# A nanobody interface on an NTF2 family protein

## The starting design

The target is a nuclear transport factor 2 family protein from a Flavobacterium species, and the binder is a 123-residue nanobody. All structures and binding effects described here are predicted by computation, not measured.

Target sequence: MNKLKKIPLLSSLFFLVLIGCNNNDDKNSSQNSDEIALLSQETKKVVEHHLEAFIQGDVDKTLEDYTDDSVLISEGINEQGYVKGLAQIRANFENVYANYFPPTTTNFTLETMTVSGETAHITWTSATTDYTTDTFVVRNGKIVAQTFAAKYKQ

Starting nanobody: QVQLVESGGGLVQAGGSLRLSCAASGRSTSLMIVAWFRQAPGKEREFVAAVSFSSSTDYADSVKGRFTISRDNAKNTVFLQMNSLKPEDTAVYYCAAKEDLIRNYRPGAFDYWGQGTQVTVSS

Predicted starting complex, target first:
Amino acid sequence: MNKLKKIPLLSSLFFLVLIGCNNNDDKNSSQNSDEIALLSQETKKVVEHHLEAFIQGDVDKTLEDYTDDSVLISEGINEQGYVKGLAQIRANFENVYANYFPPTTTNFTLETMTVSGETAHITWTSATTDYTTDTFVVRNGKIVAQTFAAKYKQ
Amino acid sequence: QVQLVESGGGLVQAGGSLRLSCAASGRSTSLMIVAWFRQAPGKEREFVAAVSFSSSTDYADSVKGRFTISRDNAKNTVFLQMNSLKPEDTAVYYCAAKEDLIRNYRPGAFDYWGQGTQVTVSS
């Protein structure tokens, strides 16, 4: 009875797969586009959750989207120009919702949103701003970096 | 300034299907929540389905599994696919849009309304 000694062929195919042909440029381009689309969809969901929390002025809900490694960068936020981690970000949003963008008076209007992979950029207006913008970097369902700038009304 | 125009209503037998369209003009609704409401004779206007700018969807319990809301931003149009229709689905169906992103589907939370389209489901 001839035993199937064709295992070396399967072993050779396994080595070819492990060596990995870098000849899949077309597949890599298609896979990269599919990956960017999937990441963009996740980024949109995180930004939507953040905007819902912002409109509600809900600090606990806001903090769900950040980690201790998250950085929020804005001119004028403090002497350093940034806050980092959950405690500082919480204090920042407590101040934002009390003094800058209270939910009852803000009249938030989202004007534009652009997303590519892990990065989103929004522009918006409010009762107190003529132009407001954020950039978000989202990884593993969390905002790891965010920038903010505004032109306040006189 | 957003104008909403519904179409696709009509008479259908129970168990049948209809597809409603809500065409928007003026400003794009792609960054808004768009929803369908319905009102049967003698009843208050009730929420049916909504789609967010991120394409997340919500449905009234009475229509889950039978109705599907979708959005085509290139056409500035929102659709309601209604399957397995029942006589109790008979109503005027309204499209509505709101600029804020809060998922509050009371009629008073919506900024723009269409004129409505009649759906009648016979036994």

Numbering is sequential along each chain and follows no antibody scheme. The nanobody sits across a target helix and a neighbouring strand. In CDR1, L31 rests against target L110 and T112. In CDR2, F53 contacts target E48, L110 and M113, while S52 and S54 hydrogen-bond to E48. In CDR3, L101 and I102 meet target I55, and R103 forms salt bridges with target E48 and E52.

Each mutant is made from the running best and compared with it. Replacements are always in the binder.

## Nonpolar contacts of CDR3 and CDR1

L101→V shortens a CDR3 side chain that lies against target L51 and I55. In this mutant, the binder's predicted hold on the target is weaker. No reliable pose emerges, but valine may be too short to cover these helix residues.

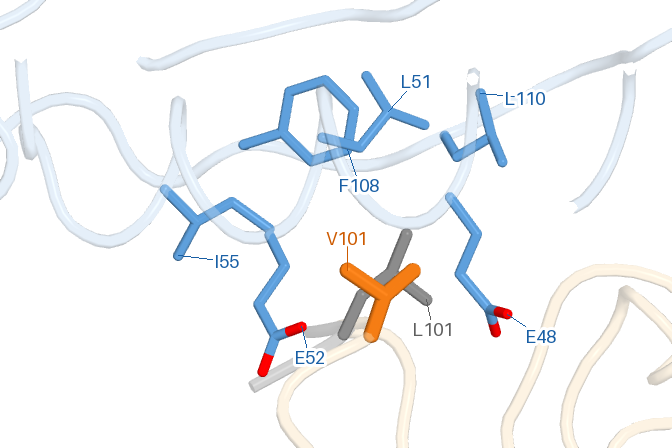
L101→V near target L51 and I55, with the old side chain gray, the new one orange and target residues blue. These views use one predicted model apiece and draw its polar contacts as dashes; the discussion ignores those that don't recur across predictions.

L31→T replaces the CDR1 leucine resting on target L110 and T112. Relative to the running best, it weakens the modelled association. The binder's placement becomes uncertain; a smaller, more polar residue probably covers this stretch of strand less well.

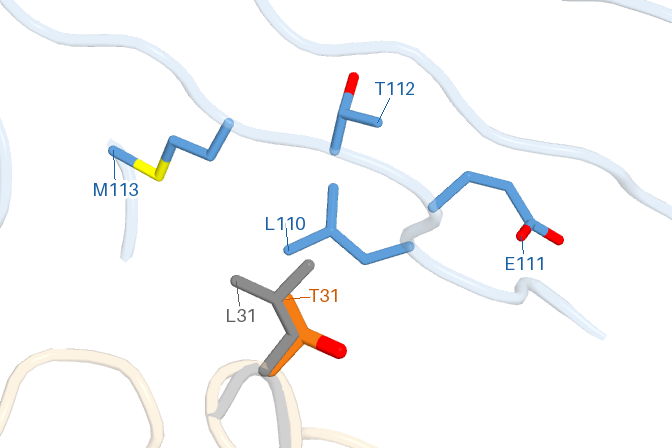
L31→T, laid onto the earlier pose, near target L110 and T112.

## The target loop and the helix edge

D100→N removes a charge from a CDR3 residue with no consistent target contact. The replacement is flagged for a large predicted affinity gain and becomes the running best. N100 lies against target N107 and hydrogen-bonds to it and to the F108 backbone, plausibly because an amide can donate hydrogen bonds where a carboxylate cannot. The pose also shifts: binder F53 leaves target M113 and gains L51, E52 and I55, while binder S52 and S54 lose their bonds to E48. The gain may owe much to this reseating.

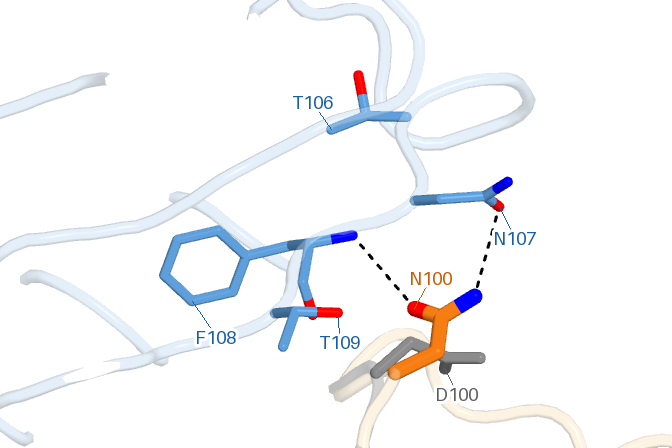
D100→N near target N107 and F108, with the old binder laid onto the new pose.

S56→R lengthens a CDR2 residue that only grazes target E52. In this mutant, the predicted hold is weaker. Arginine also just grazes E52, forming no salt bridge despite the opposite charge. The contacts do not explain the loss.

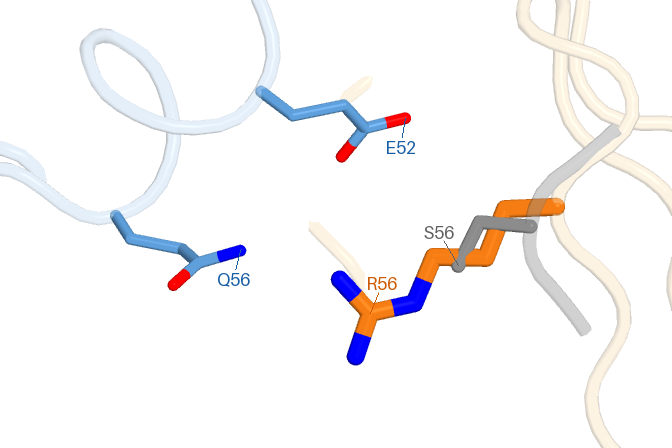
S56→R near target E52 and Q56.

N100→W replaces the amide bonded to target N107 and the F108 backbone. Relative to the running best, it greatly weakens the predicted association. The model cannot place the binder reliably, and the indole is probably too bulky for this polar contact.

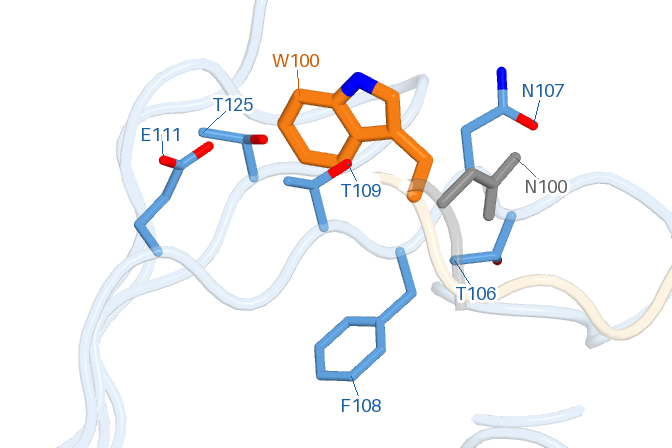
N100→W, laid onto the earlier pose, near target N107 and F108.

E99→K and I102→D come together in CDR3, where E99 sits near the like-charged target E111 and I102 contacts target I55. The pair is flagged for a predicted affinity gain, and both pass into the running best. K99 brushes target F108, T109 and L110, D102 brushes I55 and N107, and binder N100 loses its bond to the F108 backbone. Relief of repulsion from E111 is a plausible cause, but neither replacement is tested alone.

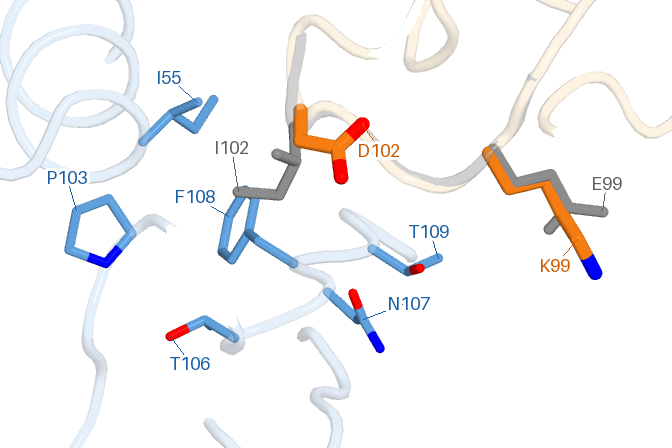
E99→K and I102→D near target I55, N107, F108 and T109.

## Contacts along the target helix

F53→Y and S56→N are combined in CDR2. F53 spans target E48, L51, E52, I55 and L110, while S56 skims E52. In this mutant, the predicted hold is much weaker. Y53 retains only L51 and L110, N56 makes no lasting contact, and binder S54 loses its contact and hydrogen bond with E52. The added hydroxyl may unseat the ring, although S56→N could share the responsibility.

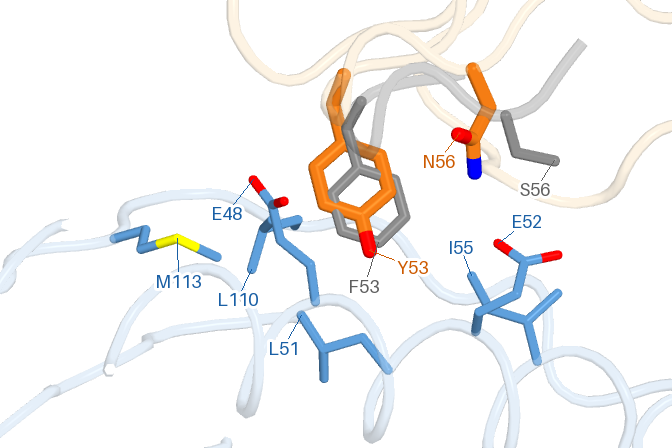
F53→Y and S56→N near target E48, L51, E52, I55 and L110.

S52→Y enlarges a CDR2 serine in slight contact with target E52. Relative to the running best, it weakens the modelled association. The tyrosine makes fuller contact with E52, so the contacts offer no clear explanation. Covering a carboxylate without hydrogen-bonding to it may carry a cost.

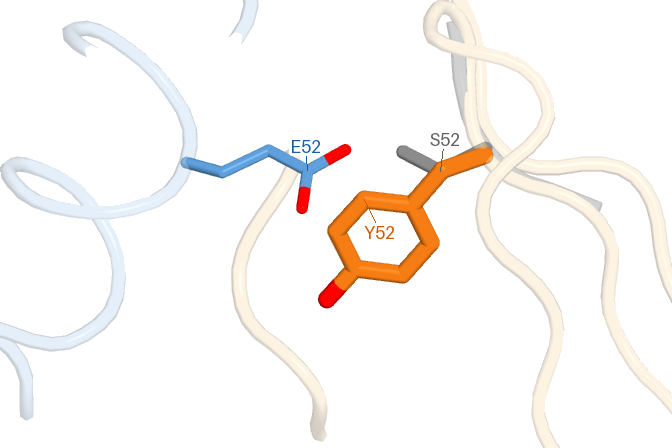
S52→Y near target E52.

S54→A removes a hydroxyl bonded to target E52, from a residue nestled against E48 and E52. The prediction flags essentially no change in affinity, and serine stays. Alanine keeps both contacts without the hydrogen bond, suggesting that fit matters more here than the hydroxyl.

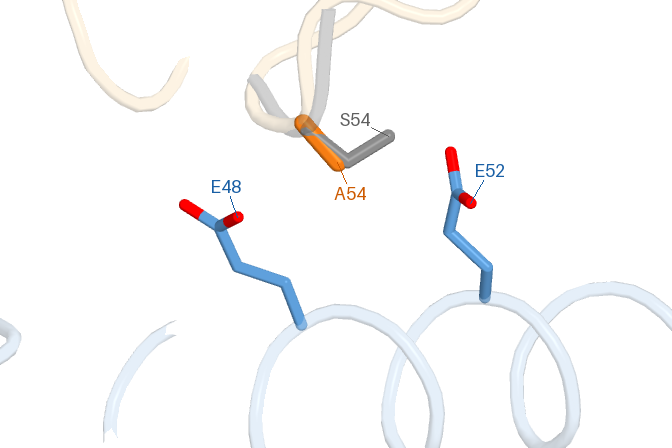
S54→A near target E48 and E52.

R103→Y replaces a CDR3 arginine that, in the current pose, only brushes target E52 and Q56. In this mutant, the predicted hold is about the same, and arginine is retained. Tyrosine hydrogen-bonds to E52 and leans on target I55, so added contacts do not necessarily bring a net benefit.

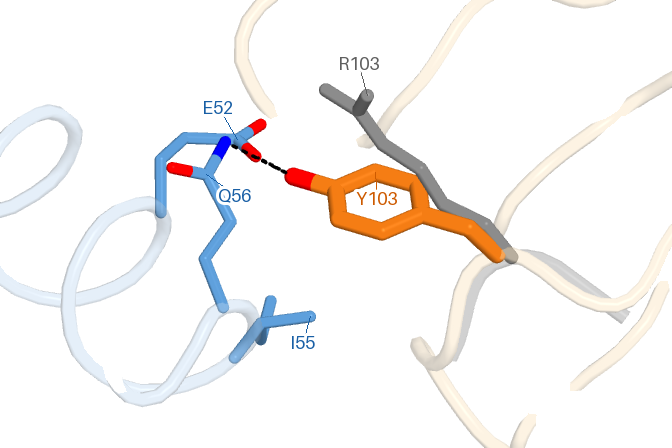
R103→Y near target E52, I55 and Q56.

## The I55–F108 patch and the helix glutamates

L101→R alters the leucine that now lies against target I55 and F108 and shares a main-chain hydrogen bond with F108. Relative to the running best, it greatly weakens the predicted association. No dependable pose is found. A long, charged side chain probably suits this nonpolar patch poorly.

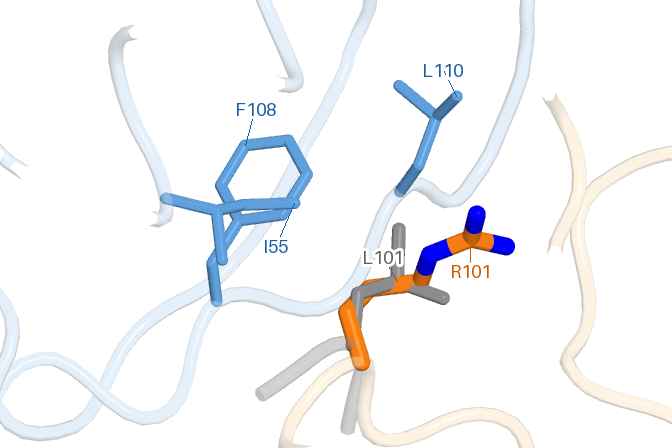
L101→R near target I55, F108 and L110.

S54→K and L101→Y change both the serine at target E48 and E52 and the leucine at target I55 and F108. The pair is flagged for a large predicted affinity loss, with no well-defined pose. Both side chains grow and either might crowd its site, but their effects cannot be separated.

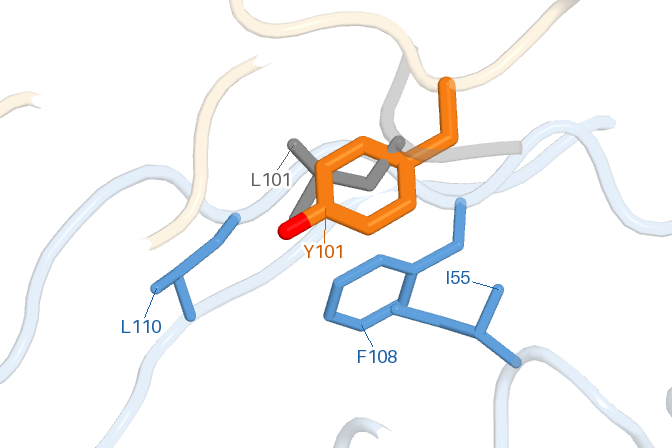
L101→Y near target I55, F108 and L110.

S54→G and L101→E act at the same sites, removing the side chain beside the target glutamates and putting an acid beside target I55 and F108. In this mutant, the predicted hold is much weaker, and the pose is unresolved. Burying a carboxylate is a likely penalty, though glycine may also loosen CDR2.

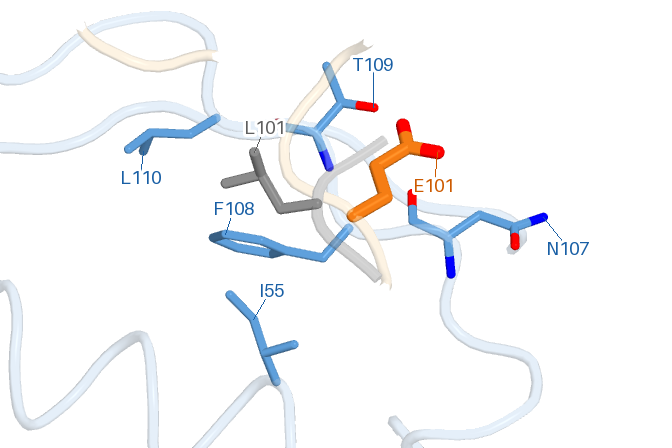
L101→E, laid onto the earlier pose, near target I55, F108 and L110.

S54→I puts a branched side chain where serine meets target E48 and bonds to E52. Relative to the running best, it weakens the modelled association. Isoleucine still touches both glutamates, but neighbouring binder F53 loses them. Since alanine is tolerated, bulk is a likelier cause than the missing hydroxyl.

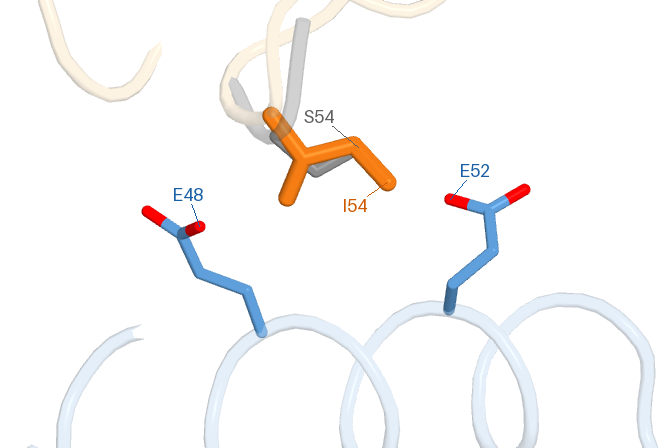
S54→I near target E48 and E52.

L101→N exchanges the leucine on target I55 and F108 for a polar residue of similar size. It is flagged for a predicted affinity loss. N101 keeps the F108 contact and main-chain bond and adds a bond to the target L110 backbone, but leaves I55. Elsewhere, binder S52 gains a bond to target E52, and binder N100 loses its bond to N107. The new polar contacts apparently fail to repay these losses.

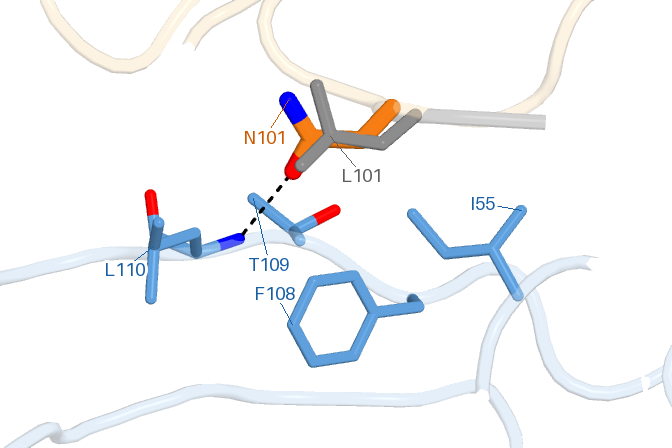
L101→N near target I55, F108 and L110.

## The target strand and adjoining loop

R27→K and D102→F are made together. R27, in CDR1, forms a salt bridge with target E111, and D102 lightly touches target I55 and N107. In this mutant, the predicted hold is about the same, and neither replacement is kept. Lysine preserves the salt bridge, while F102 reaches target P103 and T104. Both positions may be permissive, although opposing effects could cancel.

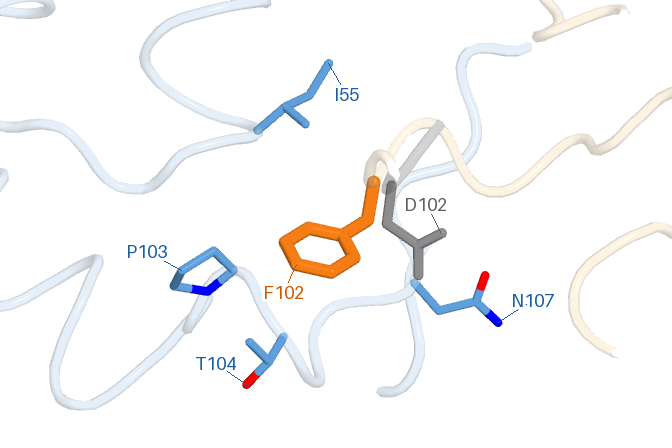
D102→F near target I55, P103, T104 and N107.

N100→D restores the original aspartate in place of the amide bonded to target N107. Relative to the running best, it leaves the modelled association essentially unaltered, and asparagine stays. D100 touches N107 without the hydrogen bond. The earlier advantage of asparagine therefore seems to depend on context: the binder now carries K99 and D102, and N100 has already lost its bond to the target F108 backbone.

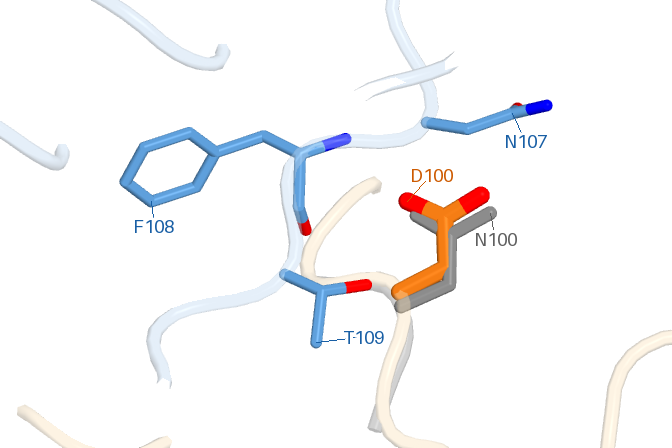
N100→D near target N107, F108 and T109.

L101→P replaces the leucine that contacts target I55 and F108 and bonds to the F108 main chain. It is flagged for a large predicted affinity loss. Proline keeps both nonpolar contacts but loses the main-chain bond, and binder F53 parts from target L110. Proline's missing backbone NH and restricted geometry probably disrupt the pairing.

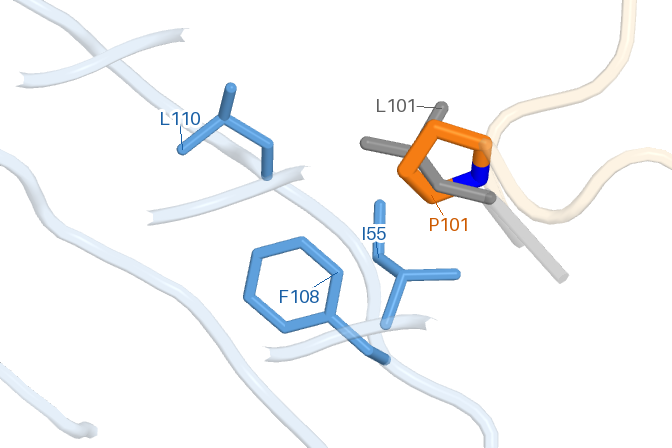
L101→P near target I55, F108 and L110.

## The resulting interface

The best design overall carries E99→K, D100→N and I102→D. It is predicted to bind much better than the starting design, with moderate confidence in the modelled interface.

Final nanobody: QVQLVESGGGLVQAGGSLRLSCAASGRSTSLMIVAWFRQAPGKEREFVAAVSFSSSTDYADSVKGRFTISRDNAKNTVFLQMNSLKPEDTAVYYCAAKKNLDRNYRPGAFDYWGQGTQVTVSS

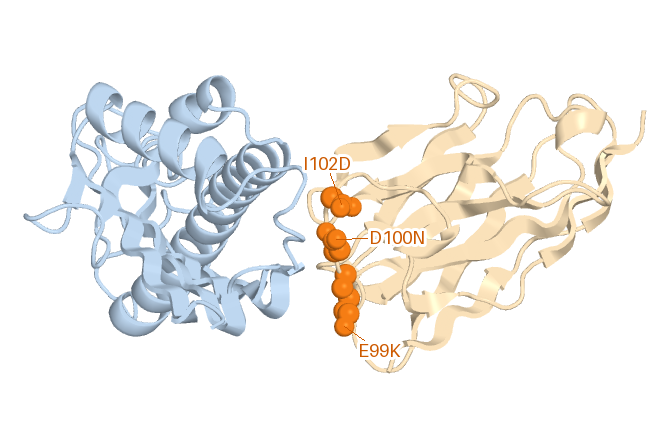
The whole final complex, with the target pale blue, the binder pale orange and side chains that differ from the start as orange spheres.

The predictions favor a nonpolar core: binder F53 across the target helix and L110, L31 on target L110 and T112, and L101 on target I55 and F108. Position 101 appears to need both leucine's shape and a backbone able to bond with F108; every mutant altering it fares worse.

Around that core, the predictions favor a small residue at binder position 54, beside target E48 and E52, and a compact polar residue at 100, beside target N107. Near target E111, the favored design has a basic residue at binder position 27 and no acid at 99, although K99 is supported only together with D102. Binder positions 102 and 103 appear more tolerant.

The predictions argue against bulk at binder positions 52, 54, 56 and 100, threonine at 31, and shortened, polar or charged side chains or proline at 101. Extra hydrogen bonds at the edge are not expected to compensate for disturbing the nonpolar core.